# Mutating an antibody Fv against HipA

Target, Protein HipA: MNMPNELNTRSERVVEEIRAEMARQQITVDALSEQSGIPISTLRRSVKGHRPFTINELFVITRLLDTTVVKIIQRTEDRLAA

Starting Fv: VH: QVQLQESGPGLVKPSETLSLTCTVSGGSISDRDYNWGWIRQPPGKGLEWIGSITSSGRTYYNPSLKSRVTISVDTSKNQFSLKMNSMTAADTAVYYCARGEVKELEDSGGFYVLQIDYWGQGTLVTVSS VL: QSALTQPPSVSGAPGQRVAISCTGSSASVVAPNFVHWYQQLPRTAPKLLIYGNKVRPSGVPDRFSGSQSGTSASLVITGLQPEDEADYFCQSPASSPRAQVFGTGTKVTVL

Modelled complex:
């Protein structure tokens, strides 16, 4: 696999982990947009994997999900190593 | 296979506190794939979600009950519990404990859902003088 | 808090098709939420019938199907059987205030 393909896969897995955490925390895209201040159309595209999250967005989103960027990335890496 | 078993008193006096425990067997209460919840059903009526607790200990409650409900977990016993203060006759119901599964929805492009995949058998709690 | 409204009852003869609607307010329980359905046989605990609007867990017959659009979801039973006589509840997550909402319930009677 090319290096760009591996990086795209890791980015997709981070978004998947965000979506899983949204389900676990019982929060919708609408509520997350309202609480984060990220516009709903922008956030929806990011949650669907059609637009990357910025680093600042990840910090805000993970705080609202009662977790951290480090924990999300670690869980992603743990899944890929398995 | 996972099993959920409610335990606690079947009769509670008005104004007193209900305390129920759900014992989980065949799985770990700390598994991140699952949330744990309480639902009740008054006789002949529908289902009402009381609240849930995540594997990390975060609790969510029905807004109409929030002021008098506490859900907690005891990982060493693989149990979670419900306390509900100030019980009244309107609280007479079958109380269910439940497992919520966090699951990737196939063919959705990687979206996840939380659904109740296992229910306890339920325990009737009657509030009477 | 929002509610999910279902018809109180529907009925059909064996072999017929019945449909149960589940309608939410536009403010709290509909898209981008996913709807789940539970079957409660008489004097038993509910069990998961459909999740994620339309996915059948292992062991659920293909005569049960689900769909969702707009402010409504639907559960359809084709080829109605006597053992399908039960109460059916829809359920959707609510994100504010992070709650679960059950529908009002529908009794299915097999004639």
């Amino acid at each position: 696999m090319n290096m760009p393909n591996e990086l795209n896969t890791r980015s997709e897995r981070v978004v998947e982990e965000i979506r899983a955490e949204m389900a676990r925390q019982q929060i919708t895209v609408d509520a997350l947009s309202e609480q984060s201040g990220i516009p709903i159309s922008t956030l929806r595209r990011s949650v669907k994997g059609h637009r990357p999250f910025t680093i600042n967005e990840l910090f805000v989103i993970t705080r609202l999900l009662d977790t951290t960027v480090v924990k999300i990335i670690q869980r992603t890496e743990d899944r890929l190593a398995a | 296979q996972v099993q959920l078993q409610e335990s606690g008193p079947g009769l509670v006096k008005p104004s007193e506190t209900l305390s129920l425990t759900c014992t989980v067997s065949g799985g770990s209460i700390s598994d991140r794939d699952y949330n744990w919840g309480w639902i009740r059903q008054p006789p002949g009526k529908g289902l009402e979600w009381i609240g849930s607790i995540t594997s990390s200990g975060r609790t969510y409650y029905n807004p109409s009950l929030k002021s008098r409900v506490t859900i907690s977990v005891d990982t060493s016993k693989n149990q979670f519990s419900l306390k509900m203060n100030s019980m009244t006759a309107a609280d007479t119901a079958v109380y269910y404990c439940a497992r919520g599964e966090v699951k990737e929805l196939e063919d959705s492009g990687g979206f996840y859902v939380l659904q109740i995949d296992y229910w306890g058998q339920g325990t009737l709690v009657t509030v009477s003088s | 808090q929002s509610a999910l409204t279902q018809p109180p009852s529907v009925s059909g003869a064996p072999g017929q098709r019945v449909a149960i609607s589940c309608t939410g307010s536009s403010a709290s329980v509909v898209a981008p939420n996913f709807v789940h359905w539970y079957q409660q046989l008489p004097r038993t605990a509910p069990k998961l019938l459909i999740y994620g609007n339309k996915v059948r867990p292992s062991g659920v017959p293909d005569r049960f199907s689900g769909s969702q659009s707009g402010t409504s979801a639907s559960l359809v039973i084709t080829g109605l059987q006597p053992e399908d006589e039960a109460d059916y509840f829809c359920q959707s997550p609510a994100s504010s205030p992070r709650a679960q909402v059950f529908g009002t319930g529908t009794k299915v009677t097999v004639l």

All structures and effects on binding described here are computed predictions, not measurements.

## The CDR-H3 loop

The first variant carries VH E104Y (numbering is sequential along each chain). The starting Fv is the template, the best design so far, but it cannot be placed reliably on HipA, so E104 has no assignable partners. The mutation is predicted to be harmless, with no real gain. Trading the acid for an aromatic ring leaves the placement uncertain, and the template stays.

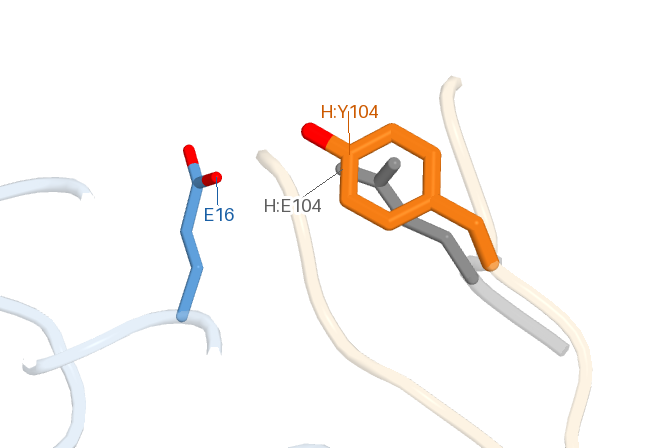
VH E104Y near HipA E16, with the old side chain in gray, the new one in orange and the target in blue. These views use one predicted model apiece and draw its polar contacts as dashes; the text goes by what most predictions agree on, which may be fewer bonds.

VH G110S adds a small hydroxyl side chain at a glycine whose contacts are also unknown. The predicted effect is neutral. No dependable binding mode emerges, and glycine is kept.

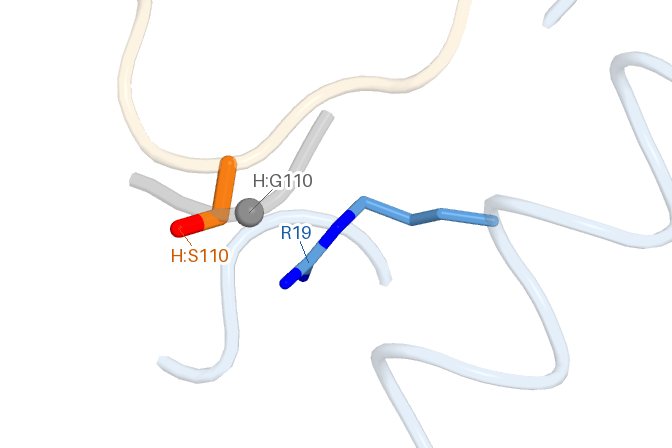
VH G110S, shown with HipA R19.

Next, VH Y112H replaces a tyrosine, again without defined partners, with a smaller, more polar ring. This too is predicted to be harmless, and it is not adopted. The complex remains too uncertain to show what either ring does.

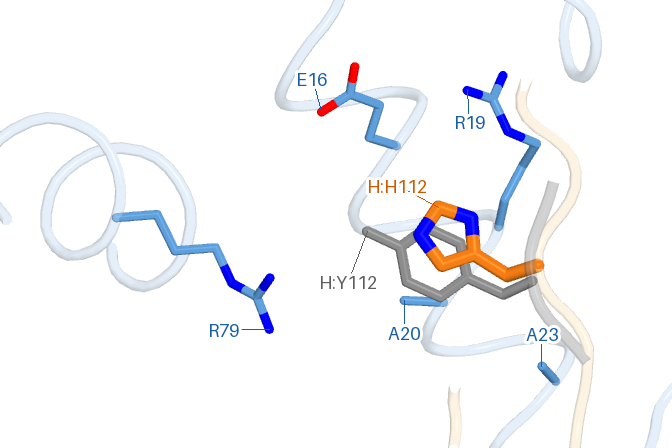
VH Y112H with HipA E16, R19, A20, A23 and R79.

VH V102G removes a branched hydrophobic side chain whose place against the target is unresolved. The mutation is predicted to be harmful, so valine stays. Glycine may loosen the loop or give up useful nonpolar surface, but there are no reliable contacts to support either explanation.

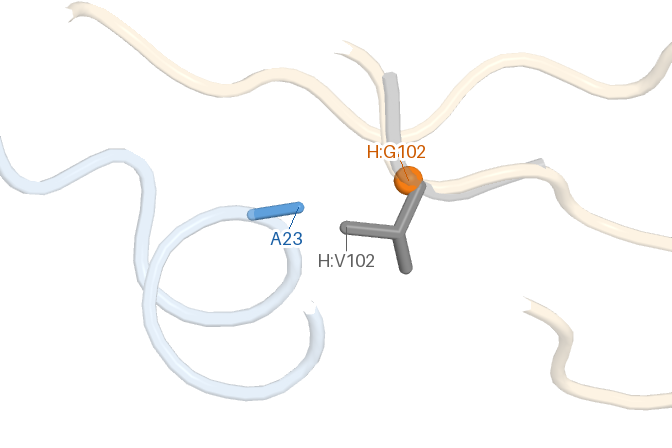
VH V102G near HipA A23, with the old binder laid onto the new pose.

## CDR-H2 and CDR-L1

VH R58G and VH Y60F come together in CDR-H2, where neither original residue has established contacts. The pair is predicted to be harmless but no better, and the template is unchanged. F60 now rests against HipA Q25 and Q26, while G58 has no lasting contact with the target. Both mutations could be neutral, or their effects could cancel.

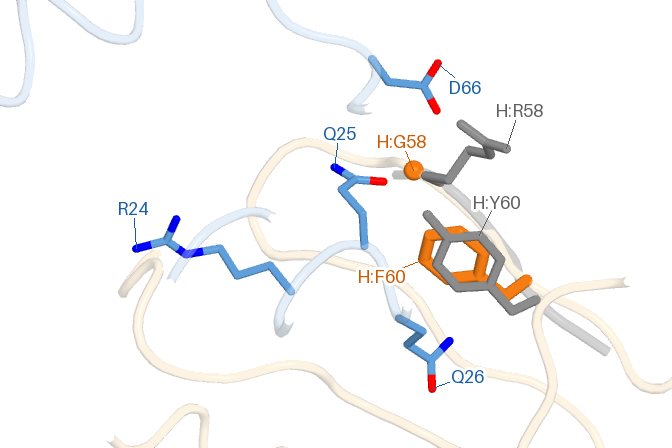
VH Y60F and VH R58G with HipA R24, Q25, Q26 and D66.

Another variant pairs VH Y60F with VL P32D in CDR-L1, again replacing residues with no defined partners. This combination is predicted to be helpful, and both mutations enter the template. VH F60 lies against HipA Q25 and Q26 as before. VL D32 forms a salt bridge with the target's R44, although it also sits near the target's negatively charged D30. The attraction plausibly outweighs that repulsion, but neither mutation is tested alone, so the gain belongs to the pair.

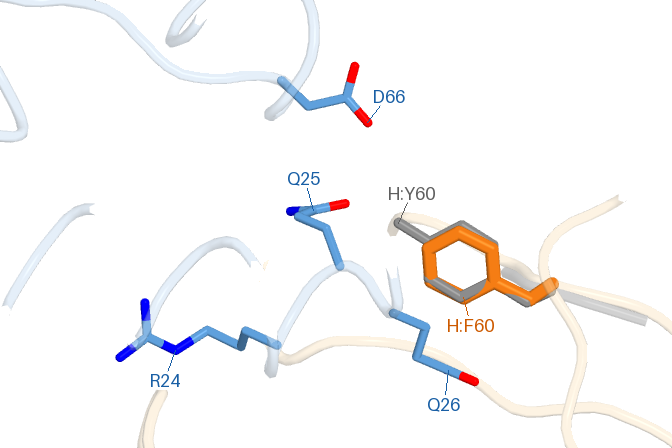
VH Y60F with HipA R24, Q25, Q26 and D66.

## CDR-H3 and CDR-L3

VH F111M changes a CDR-H3 phenylalanine that lies against HipA R19, V47 and K48. Methionine is predicted to be helpful and is carried forward. It keeps the contacts with R19 and V47 but not the one with K48, so the contacts alone do not explain the gain. A flexible hydrophobic chain may fit this patch more comfortably than a rigid ring.

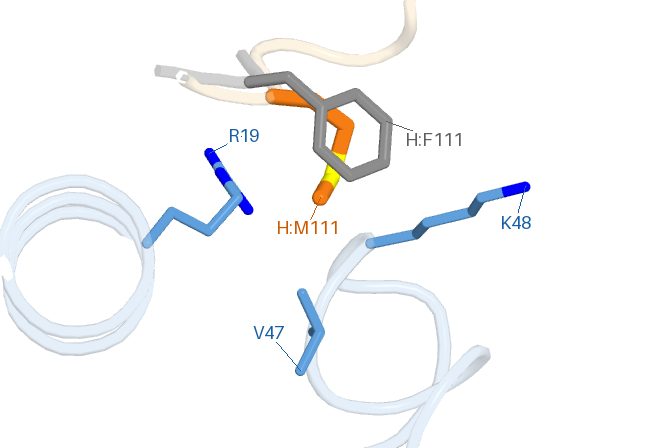
VH F111M among HipA R19, V47 and K48.

In CDR-L3, VL P93L replaces a proline that touches HipA T28. The mutation is predicted to be very helpful, and this variant becomes the template. Leucine reaches the target's Q26 as well as T28, and nearby VL S95 gains a hydrogen bond to T28. The longer side chain probably covers more of this target loop, while removing proline's backbone constraint may let S95 move into position.

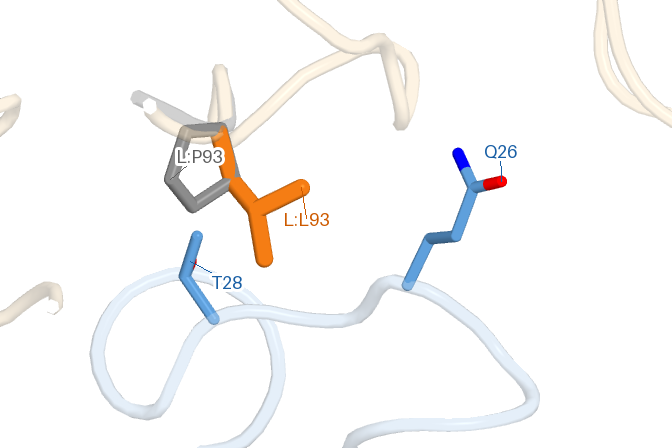
VL P93L beside HipA Q26 and T28.

VH L114N puts a polar amide in place of a CDR-H3 leucine that rests on HipA Q26. It is predicted to be very harmful, and leucine is retained. N114 contacts the target's A23 and hydrogen-bonds to its backbone, but the packing against Q26 disappears, and VH M111 loses HipA V47. A new hydrogen bond seems poor compensation, perhaps because the amide must give up bonds to water to form it.

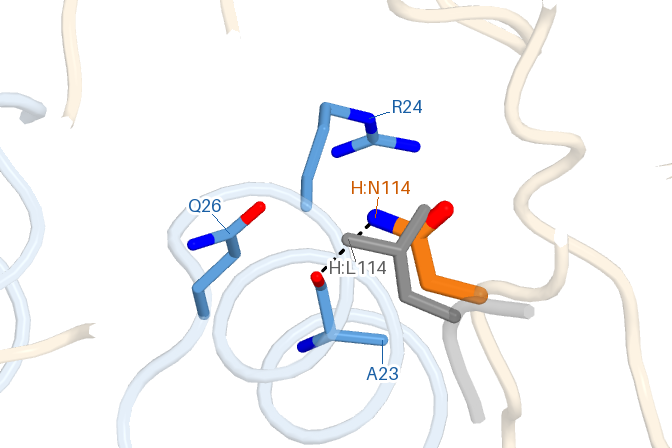
VH L114N with HipA A23, R24 and Q26.

## Around HipA D66 and the Q25 to D30 stretch

VH R58K alters a CDR-H2 arginine that, in the current template, lies against HipA D66 and forms a salt bridge with it. Although the charge is conserved, the mutation is predicted to be harmful and is dropped. Lysine keeps both interactions and adds a hydrogen bond to the target's Q25, while VH M111 loses contact with HipA R19. The local contacts do not account for the result, and the cost may come from a shift elsewhere in the interface.

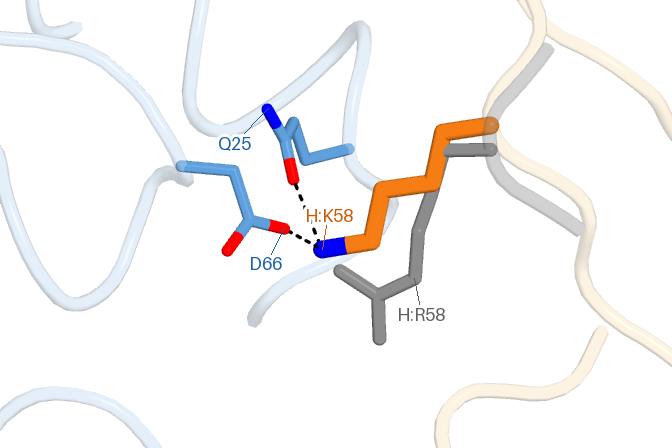
VH R58K with HipA Q25 and D66.

VH V113Q and VL L93Q introduce glutamine into both chains. VH V113 only grazes HipA A23, whereas VL L93 sits against the target's Q26 and T28. Together the mutations are predicted to be very harmful, and neither is kept. VH Q113 still just brushes A23, and VL Q93 makes only glancing contact with HipA Q26, I27 and T28. The target's T28 also loses its hydrogen bond with VL S95 and its packing with VL N33, and VH M111 comes away from HipA V47. Looser packing around VL 93 is a plausible cause, but a contribution from VH V113Q cannot be separated out.

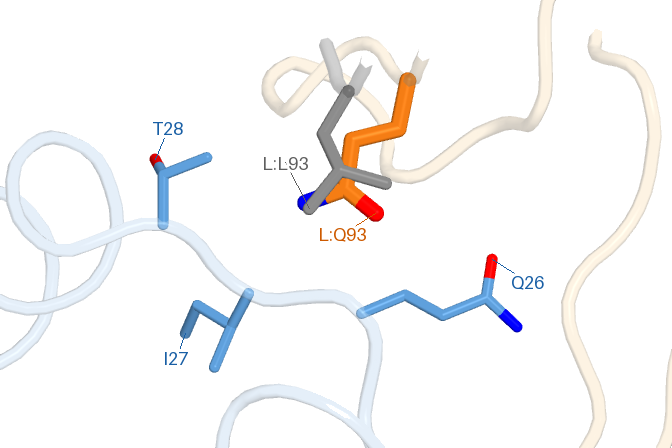
VL L93Q with HipA Q26, I27 and T28.

VL V30N changes a CDR-L1 valine that has no consistent partner on the target. Asparagine is predicted to be helpful here and joins the template. It hydrogen-bonds to HipA D30. Meanwhile VL D32 is no longer close to that acid and gains a salt bridge with HipA K48, which VH M111 now touches too, although VL N33 loses its contact with the target's T28. A neutral hydrogen-bond donor suits a carboxylate, and the gain likely also reflects better charge pairing across the loop.

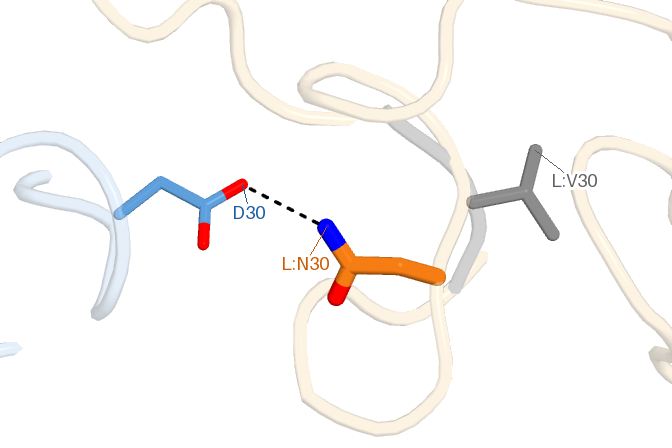
VL V30N beside HipA D30.

## VH along the helix from E16 to R24

In CDR-H1, VH R32K replaces an arginine that lies against HipA R24 and R75, close to their positive charges, and hydrogen-bonds to R24 through its own backbone. The swap is predicted to be harmless, with no advantage, so arginine remains. Lysine preserves the backbone bond and the packing with R24, still beside a like charge, but no longer meets R75. Lost packing and reduced repulsion may roughly balance.

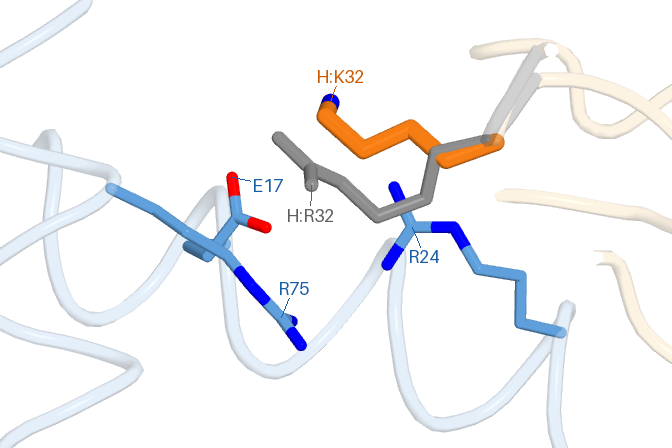
VH R32K with HipA E17, R24 and R75.

VH E104W and VH G109V both add hydrophobic bulk to CDR-H3. E104 sits near the similarly charged HipA E16, and G109 lightly brushes the target's R19 and K48. The pair is predicted to be harmful, leaving the template as it is. W104 rests against E16 with no charge conflict, and V109 still only skims R19 and K48, so the contacts offer no clear reason. Valine may restrict a backbone shape that glycine allows, or tryptophan may be too large, and this variant cannot distinguish the two.

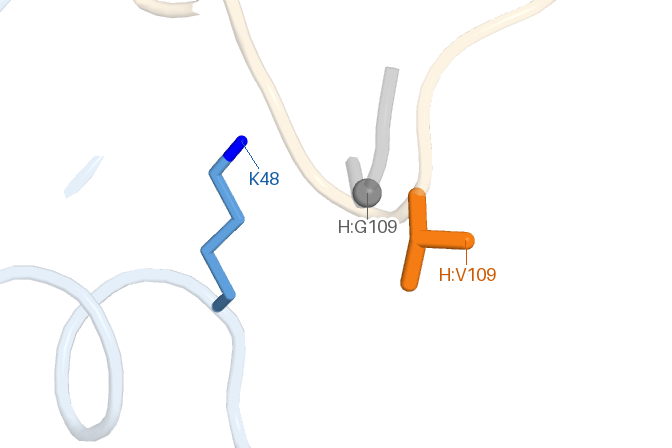
VH G109V near HipA K48.

## The VL loops

VL R98S shortens a CDR-L3 arginine that hydrogen-bonds to the backbone of HipA Q25 and L64 and lies along the target's Q26 and I27. The prediction is that serine is harmful, so R98 stays. S98 bonds to the backbone of Q26 instead, and VL L93 picks up HipA I27, but the arginine's contacts are gone, as is the bond from VL S95 to HipA T28. Serine is probably too short to span these separate parts of the target.

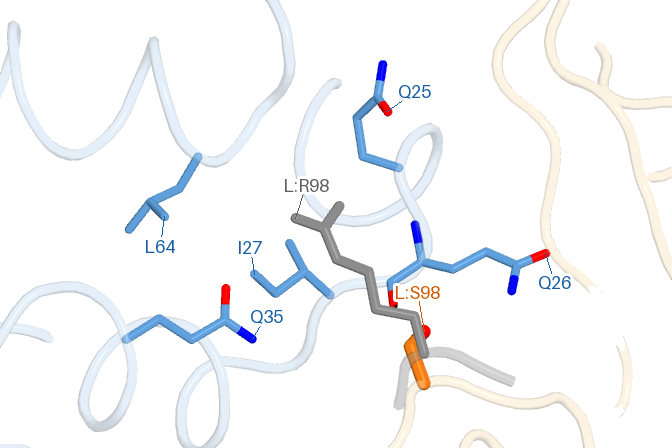
VL R98S with HipA Q25, Q26, I27, Q35 and L64.

VL S26G removes the side chain of a CDR-L1 serine that has only marginal contact with HipA D30. It is predicted to be harmless, but brings no benefit and is not carried forward. Glycine makes no persistent contact, which suggests that the serine's light touch contributes little.

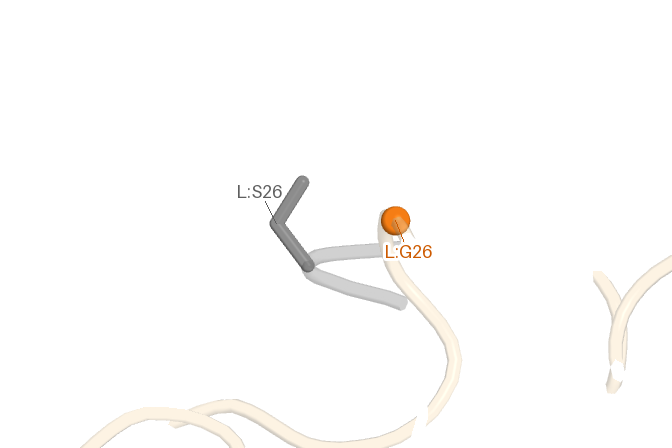
VL S26G, with no HipA residue close enough to be drawn.

## CDR-H3 against A20 and R24

VH V102Y places a large aromatic side chain where valine now sits against HipA A20 and R24. This mutation is predicted to be very harmful, and the template keeps valine. Tyrosine contacts the target's A23 and R24 but leaves A20. Elsewhere, VH N35 loses its hydrogen bond to the backbone of HipA R24, and VH S52 loses its bond to HipA Q26. The ring may push neighboring VH loops out of position. Since glycine is also predicted to be harmful here, albeit in the starting Fv, the site seems to suit an intermediate size.

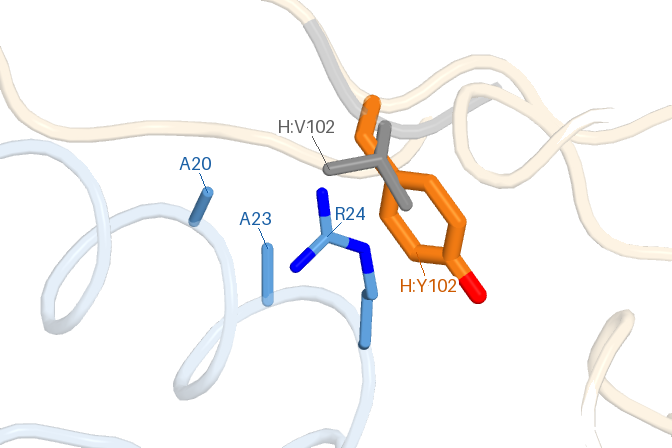
VH V102Y with HipA A20, A23 and R24.

## The whole interface

The best design overall carries VH Y60F and F111M with VL V30N, P32D and P93L. It is predicted to bind far better than the starting Fv, and its interface is modelled with confidence.

Final Fv: VH: QVQLQESGPGLVKPSETLSLTCTVSGGSISDRDYNWGWIRQPPGKGLEWIGSITSSGRTFYNPSLKSRVTISVDTSKNQFSLKMNSMTAADTAVYYCARGEVKELEDSGGMYVLQIDYWGQGTLVTVSS VL: QSALTQPPSVSGAPGQRVAISCTGSSASVNADNFVHWYQQLPRTAPKLLIYGNKVRPSGVPDRFSGSQSGTSASLVITGLQPEDEADYFCQSLASSPRAQVFGTGTKVTVL

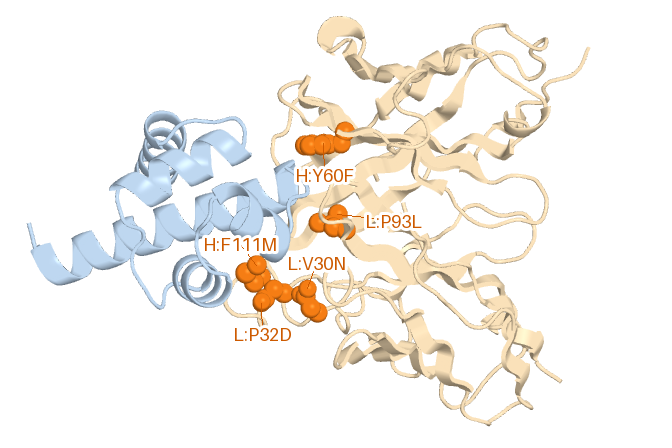
The final complex, with HipA in pale blue, the Fv in pale orange and the side chains that differ from the start as orange spheres.

The predictions favor a binder that surrounds HipA Q26 and its loop with both chains. VH F60, VH L114 and VL L93 supply nonpolar packing, VH S52 and VL Q100 hydrogen-bond to Q26, and VL S95 bonds to the target's T28. Leucine is strongly favored over proline at VL 93 and over asparagine at VH 114, even though the target residues it meets are polar. At VL 98, the preferred side chain is a long arginine that reaches the target's backbone.

Along the adjoining HipA helix, the models favor a compact valine at VH 102 against A20 and R24, leaving VH R32 and N35 able to hydrogen-bond to R24. VH G110 and Y112 engage the target's R19, and a flexible methionine at VH 111 suits the patch formed by HipA R19, V47 and K48. In CDR-L1, the favored arrangement is polar, with a neutral donor at VL 30 for the target's D30 and an acid at VL 32 facing its R44 and K48.

The predictions argue against trading the packing leucines for amides, making VH 102 much larger or smaller, shortening VL R98, replacing VH R58 with lysine, or adding bulk at VH 104 and 109 together. A new hydrogen bond is not enough by itself: it accompanies a predicted gain where the main surrounding contacts survive, and a predicted loss where they give way.